The target is the DNA repair protein MmcB-related protein from Sphingomonadales.

Target sequence: MATSPACFEDGPLVAADVARGVARLLFRQDLVALCEVPLGNGRRADIMALDARGCITIVEIKCSRADLRGDAKWRDYLDYCDRFLWAVPAGFDLAPFEEEHFLPQVAGLIVADRYDAAILRDPAHRPLAGARRKTETLRFARRAAQRLLGSLDPGLAGLD

Starting minibinder sequence: MSERFESEEVREKFLEYLERTNPFFAERFDEFVNDDGELDFSGKLGGILRTIYQYFLRLYRAQ

Here is the predicted structure of the unmutated complex.
Amino acid sequence: MATSPACFEDGPLVAADVARGVARLLFRQDLVALCEVPLGNGRRADIMALDARGCITIVEIKCSRADLRGDAKWRDYLDYCDRFLWAVPAGFDLAPFEEEHFLPQVAGLIVADRYDAAILRDPAHRPLAGARRKTETLRFARRAAQRLLGSLDPGLAGLD
Amino acid sequence: MSERFESEEVREKFLEYLERTNPFFAERFDEFVNDDGELDFSGKLGGILRTIYQYFLRLYRAQ
């Protein structure tokens, strides 16, 4: 191996650890998720998930207060999902998420570790327009298929 | 690694909260309460459970 892993299992939780727990939670709720999903507005969602009815959920992971405070454009995600939630590691200070500029009436909250996750606050359901839902559902499906092909054929990996 | 419920009302309201928000945890509630009736945070899900409980307490006390 060219390099050692960046962290050991006993280190602090990182974004990948939170994402793993969140994906398990979403799967229990009959959603399937992709990580690092580019959006049509130039943003990249940490997690985008889809249920059987075409409900789109975006989850944004914050592992530090600085990370949270530095995301001035997070509201751009709201145009691309029916439900939006913040996900944070267990032990994270939750007080900032009650502040008006983080829209507590709209955004949900998830707490996670590397093994699992739980919802602390349900998000508001804000339905996407039908045309946007159709477009984003098709993009999700094509991206999922491309990533699956990449995992089976390394020559096709990373083409999305 | 455990915490006593403030009252029977708190215990009942916490279970109701879990049933609404996290059925997975509600279904396993008995696994999280020790023989002394305290909420036990020592298991694999303990950190998450503690966070859920502290968030619930904040909501409960704000009423």
């Amino acid at each position: 191996m060219a390099t050692s892993p960046a962290c050991f299992e006993d280190g602090p939780l990182v974004a990948a650890d939170v994402a793993r727990g969140v994906a398990r939670l979403l799967f229990r709720q009959d959603l399937v998720a992709l990580c690092e999903v580019p959006l049509g507005n130039g943003r990249r969602a940490d997690i985008m998930a889809l249920d059987a009815r075409g409900c789109i959920t975006i989850v944004e992971i914050k592992c530090s207060r600085a990370d949270l405070r530095g995301d001035a454009k997070w509201r751009d995600y709201l145009d691309y999902c029916d439900r939006f939630l913040w996900a944070v590691p267990a032990g994270f200070d939750l007080a900032p998420f009650e502040e008006e500029h983080f829209l507590p009436q709209v955004a949900g909250l998830i707490v996670a570790d590397r093994y699992d996750a739980a919802i602390l606050r349900d998000p508001a359901h804000r339905p996407l327009a039908g045309a946007r839902r159709k477009t984003e559902t098709l993009r999700f499906a094509r991206r999922a298929a491309q990533r699956l092909l990449g995992s089976l054929d390394p020559g096709l990996a990373g083409l999305d | 690694m455990s915490e006593r419920f403030e009252s029977e009302e708190v215990r009942e309201k916490f279970l109701e909260y879990l049933e609404r928000t996290n059925p997975f945890f509600a279904e396993r509630f008995d696994e999280f309460v020790n023989d002394d009736g305290e909420l036990d945070f020592s298991g694999k899900l303990g950190g998450i459970l503690r966070t859920i409980y502290q968030y619930f307490l904040r909501l409960y006390r704000a009423q």

All structures and outcomes here are computed predictions, and none has been checked by experiment.

## Mutant 1: T21V and I48N

With T21V in binder helix 1 and I48N in helix 3, predicted affinity falls sharply relative to the starting design, which remains the template. Binder I48 rests against target A112, D113, D116 and A117, whereas N48 only grazes this region. Position 21 makes slight contact as either threonine or valine. Losing the hydrophobic fit of I48 is the likelier cause, although the replacements are not tested separately.

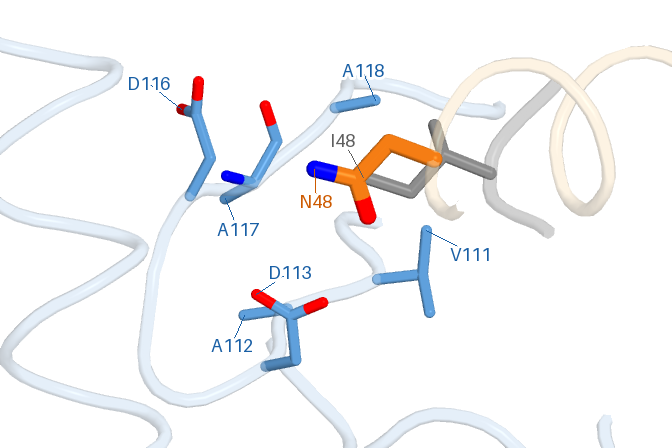
I48N is shown beside target A112, D113, D116 and A117, with the old side chain gray, the new one orange and target residues blue. In every panel, a dashed line is a polar contact in that particular model; a bond that most other predictions lack is treated as absent in the text.

## Mutant 2: N22F

N22F, in the loop after binder helix 1, brings a large predicted loss. Binder N22 hydrogen-bonds to the backbone of target I119. Phenylalanine lies along target A118, I119 and L120 without that bond. Binder Y17 also loses its bond to the target L120 backbone, and binder F24 and F25 lose contact with target R28 and A118, respectively. The bulky ring appears to unsettle its neighbours.

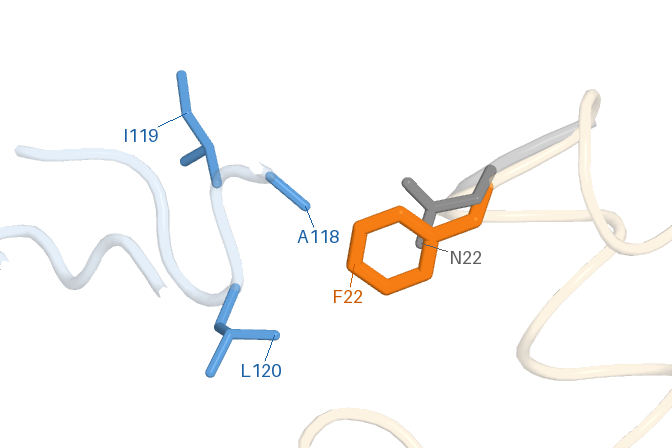
N22F is shown with target A118, I119 and L120, with the old binder superimposed on the new pose.

## Mutant 3: N22D

N22D, at the same loop position, raises predicted affinity and gives the new template. Aspartate keeps the contact with target A118 and the bond to the I119 backbone, and adds a salt bridge to target R28. Supplying a complementary charge with almost no change in shape probably outweighs the lost contact between binder Y55 and target R121.

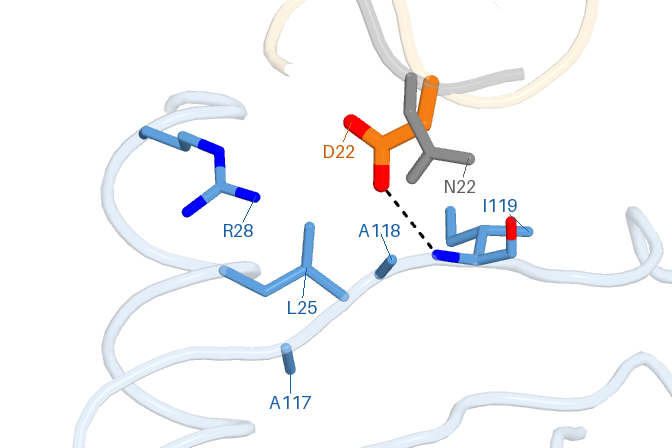
N22D is shown among target L25, R28, A117, A118 and I119.

## Mutant 4: F24Y and Y55R

Combining F24Y in binder helix 2 with Y55R in helix 3 is expected to hurt greatly. In the template, binder F24 leans on target R28, while Y55 sits against target L94, L109 and L120 and hydrogen-bonds to E98. The mutant cannot be placed reliably on the target, so its contacts are unknown. Arginine may suit the leucine patch poorly, but this pair does not isolate its effect.

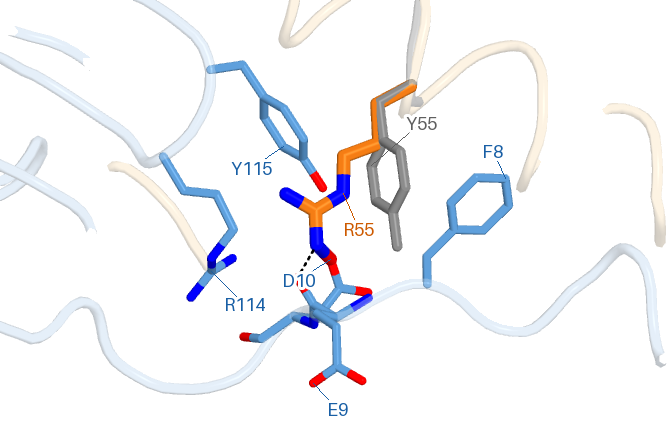
Y55R is shown with target F8, E9, D10, R114 and Y115, with the old binder overlaid on the new pose.

## Mutant 5: Y55E

The binder carrying Y55E alone comes out far behind in the prediction, and its position on the target is uncertain. Glutamate removes the ring that covers the target leucines and would bring a negative charge near target E98, the partner of the tyrosine. Either effect could explain the loss.

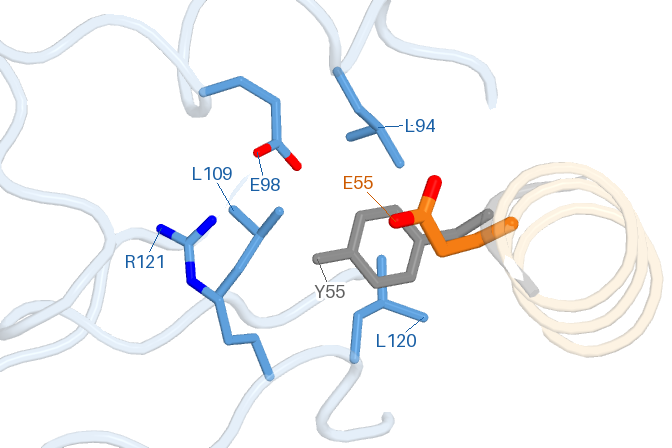
Y55E is shown with target L94, E98, L109, L120 and R121.

## Mutant 6: T21W and Y55V

When the binder takes T21W and Y55V together, predicted affinity drops steeply. No dependable model of the complex emerges. Valine is probably too short to span the target leucines as Y55 does, and its side chain cannot bond to target E98. Tryptophan may add crowding where binder T21 only brushes target I119, L120 and D122.

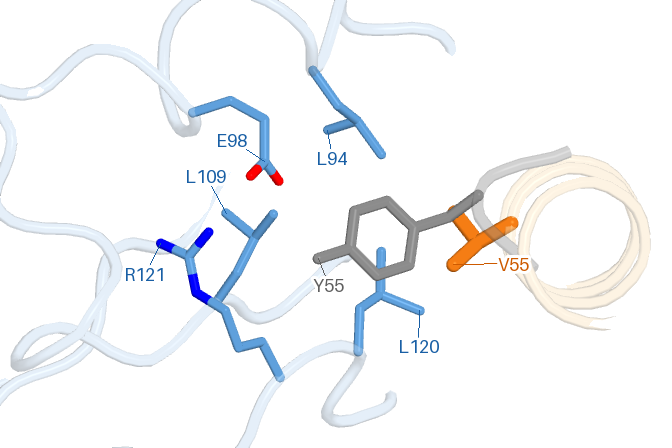
Y55V is shown near target L94, E98, L109, L120 and R121.

## Mutant 7: M1Q, F24Y, F41Y and L45Y

The binder replacements M1Q, F24Y, F41Y and L45Y yield a predicted gain, and all enter the template. Loop residue Y45 keeps the contact that leucine makes with target D116 and adds a hydrogen bond to it. Binder Y24 lies against target R28 as phenylalanine does, while binder I48 loses contact with target A117. Positions 1 and 41, both outside the helices, have no lasting target contact before or after. The new bond is a plausible contributor, but no single replacement can take the credit.

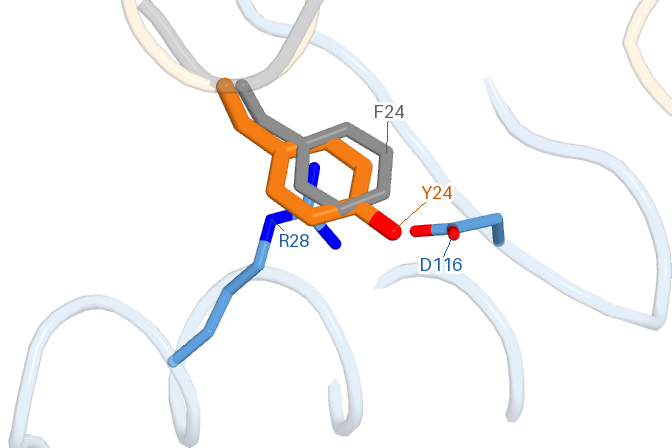
F24Y is shown beside target R28 and D116.

## Mutant 8: T21R

T21R in binder helix 1 causes a large fall in predicted affinity. Locally, arginine does more than threonine: it lies against target I119, L120 and D122, bonds to the L120 backbone and forms a salt bridge with D122. However, binder D22 loses its contact with target A118 and its bond to the I119 backbone, and binder Y45 loses its bond to target D116. The new interactions seem to come at the expense of more valuable ones.

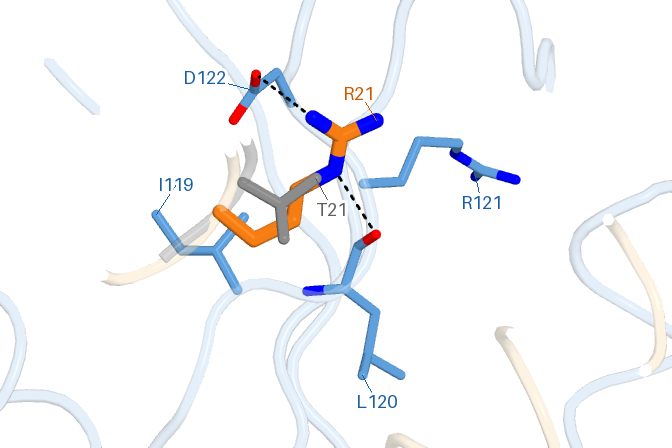
T21R is shown with target I119, L120, R121 and D122.

## Mutant 9: Y24R

Y24R in binder helix 2 is expected to hurt. Where tyrosine rests on target R28, arginine puts a like charge close to it, while gaining a salt bridge to target D116 and a bond to the A117 backbone. Binder D22 again loses its bond to target I119, and both D22 and binder I52 lose contact with target A118. Repulsion and the disturbed loop may together account for the result.

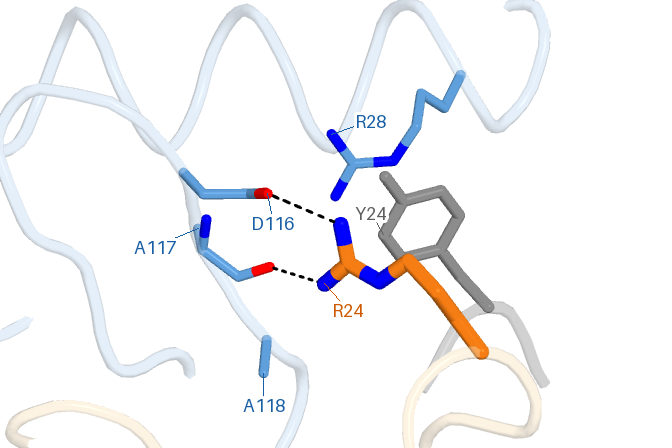
Y24R is shown among target R28, D116, A117 and A118.

## Mutant 10: D22V and R58N

The mutant with D22V in the binder loop and R58N in helix 3 comes out behind in the prediction. Valine only skims target A118, I119 and L120 and lacks aspartate's bond to the I119 backbone. Binder N58 gives up arginine's light contact with target A95 and E98. The missing backbone bond fits the N22F result, though R58N may share responsibility.

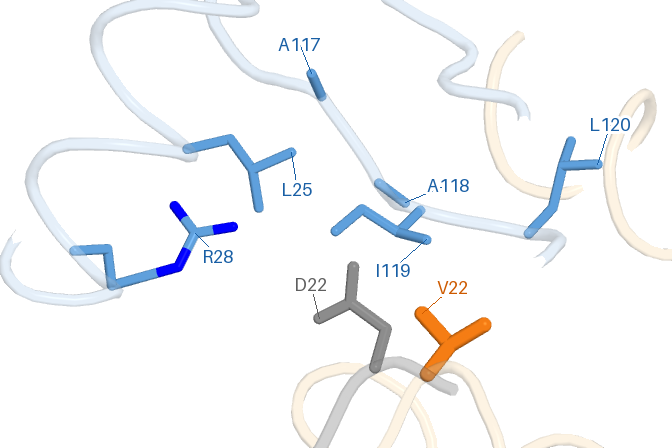
D22V is shown with target R28, A118, I119 and L120.

## Mutant 11: D36E

D36E, in a binder loop, leaves predicted affinity essentially unchanged and is not carried forward. Neither residue contacts the target consistently, and the charge is conserved, which probably explains the lack of effect.

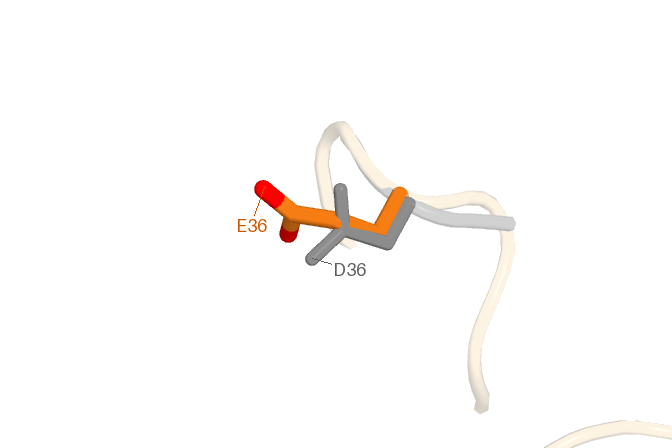
D36E is shown with no target residue near enough to draw.

## Mutant 12: Y55I

A large predicted loss follows Y55I in binder helix 3, and the complex has no reliable modelled arrangement. Isoleucine is hydrophobic, like the target leucines beneath Y55, so hydrophobicity alone appears insufficient. The site probably needs tyrosine's reach, its flat ring, its bond to target E98, or some combination.

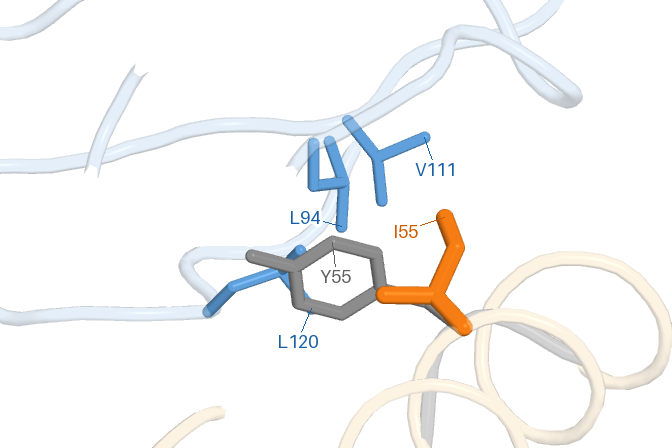
Y55I is shown with target L94, V111 and L120, with the old binder superimposed on the new pose.

## Mutant 13: F32L and I52A

With F32L in binder helix 2 and I52A in helix 3, predicted affinity rises, and both join the template. Position 32 has no persistent target contact in either form. Binder I52 sits against target A118 and L120, whereas alanine scarcely reaches L120.

Elsewhere, binder Y17 gains contact with target L120, binder T21 bonds to the target I119 backbone, and binder I48 regains target A117. Binder D22 loses contact with target A118, and binder Y45 loses its bond to target D116. A smaller residue at 52 may let the helices settle against the target strand, but its effect cannot be separated from that of F32L.

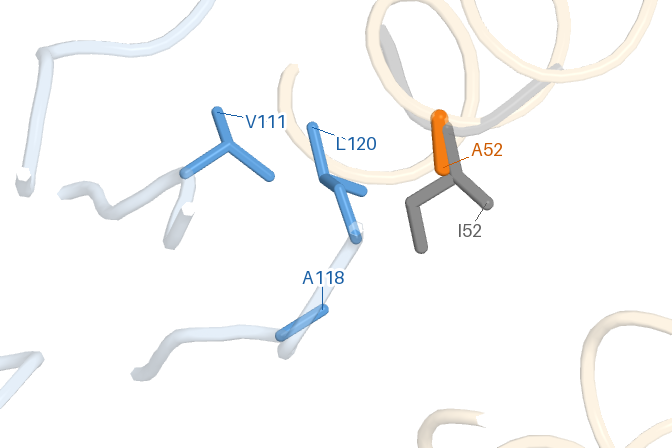
I52A is shown beside target V111, A118 and L120.

## Mutant 14: R20S and Y55P

R20S in binder helix 1 and Y55P in helix 3 put the mutant far behind in the prediction, with no trustworthy placement on the target. Binder R20 only grazes target D122 in the template, whereas Y55 covers the leucine patch and now bonds to target R121 as well as E98. Proline removes that side chain and may distort the helix, making it the likelier cause.

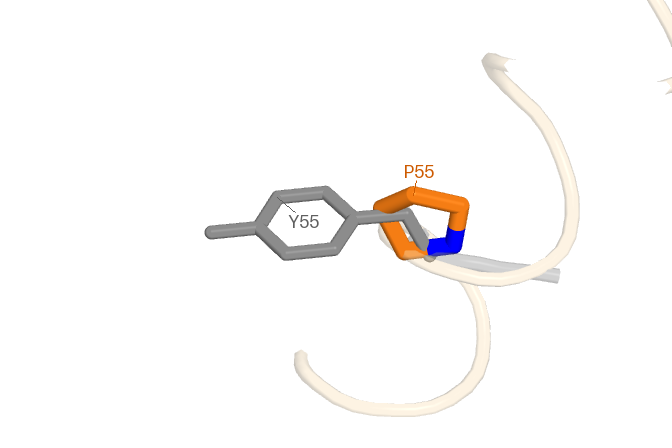
Y55P is shown with the old binder overlaid on the new pose and no target residue close enough to draw.

## Mutant 15: Y17Q, G47V, I48H and Y55V

Y17Q in binder helix 1, together with G47V, I48H and Y55V in helix 3, is expected to hurt severely. The mutant's contacts cannot be assigned with confidence. It replaces the tyrosines touching target L120 and the isoleucine against target A112, D113, D116 and A117, and adds bulk where glycine brushes target A90. With so much of the interface altered, the loss cannot be apportioned.

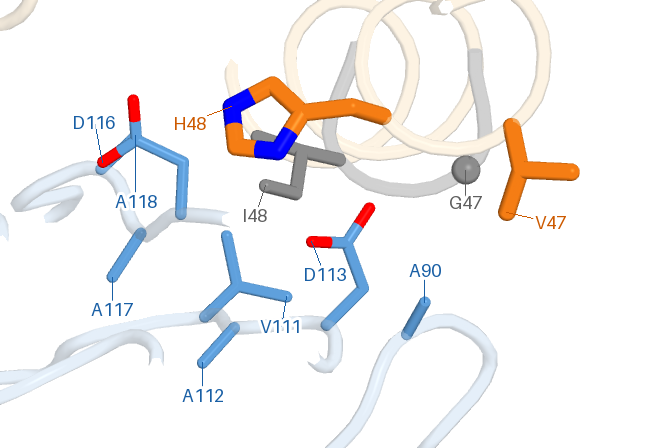
I48H and G47V are shown with target A90, V111, A112, D113, D116 and A117.

## Mutant 16: T21I

T21I in binder helix 1 comes out about level in the prediction, so the template keeps threonine. Isoleucine gives up the bond to the target I119 backbone but makes broader contact along target I119, L120, R121 and D122. The two effects may roughly cancel.

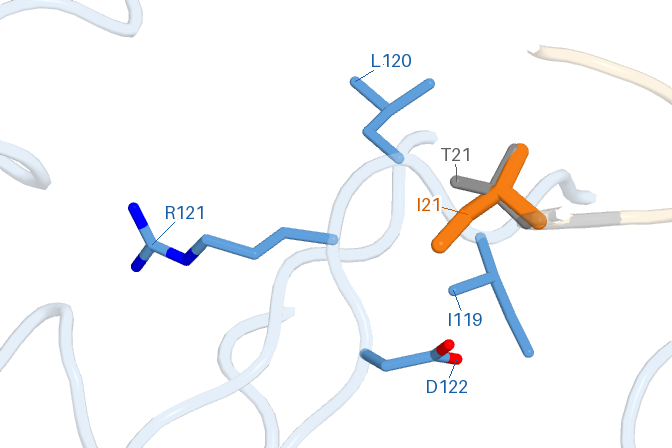
T21I is shown alongside target I119, L120, R121 and D122.

## Final design and target preferences

The best design is mutant 13, which carries M1Q, N22D, F24Y, F32L, F41Y, L45Y and I52A. It comes out far ahead of the start in the prediction, and its interface is modelled with confidence.

Final sequence: QSERFESEEVREKFLEYLERTDPYFAERFDELVNDDGELDYSGKYGGILRTAYQYFLRLYRAQ

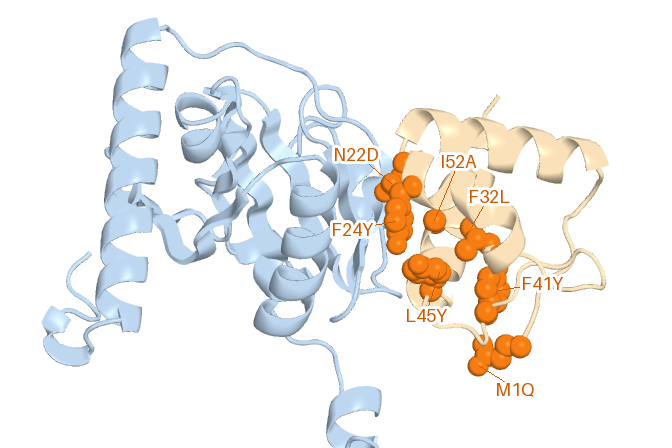
The final complex is shown with the target pale blue, the binder pale orange and side chains that differ from the start as orange spheres.

The predictions favor a binder that combines hydrogen bonds to the target backbone at I119 and L120 with hydrophobic cover from helix 3. Binder Y17, T21 and D22 supply those bonds, and aspartate at 22 also complements target R28. Isoleucine is tolerated at 21. Tyrosine at binder position 55 is the clearest preference, matching both the target leucines and E98, although no other aromatic residue is tested there.

Less directly, the predictions support hydrophobic I48, aromatic residues at binder positions 24 and 45 against target R28 and D116, and a small residue at 52 alongside F32L. Binder F25, T51 and R58 complete the interface, but none is varied alone. The predictions disfavor charged or aliphatic substitutes for Y55, nonpolar residues at 22, and arginine at 21 or 24, where new salt bridges coincide with loss of the bond between binder D22 and the target backbone.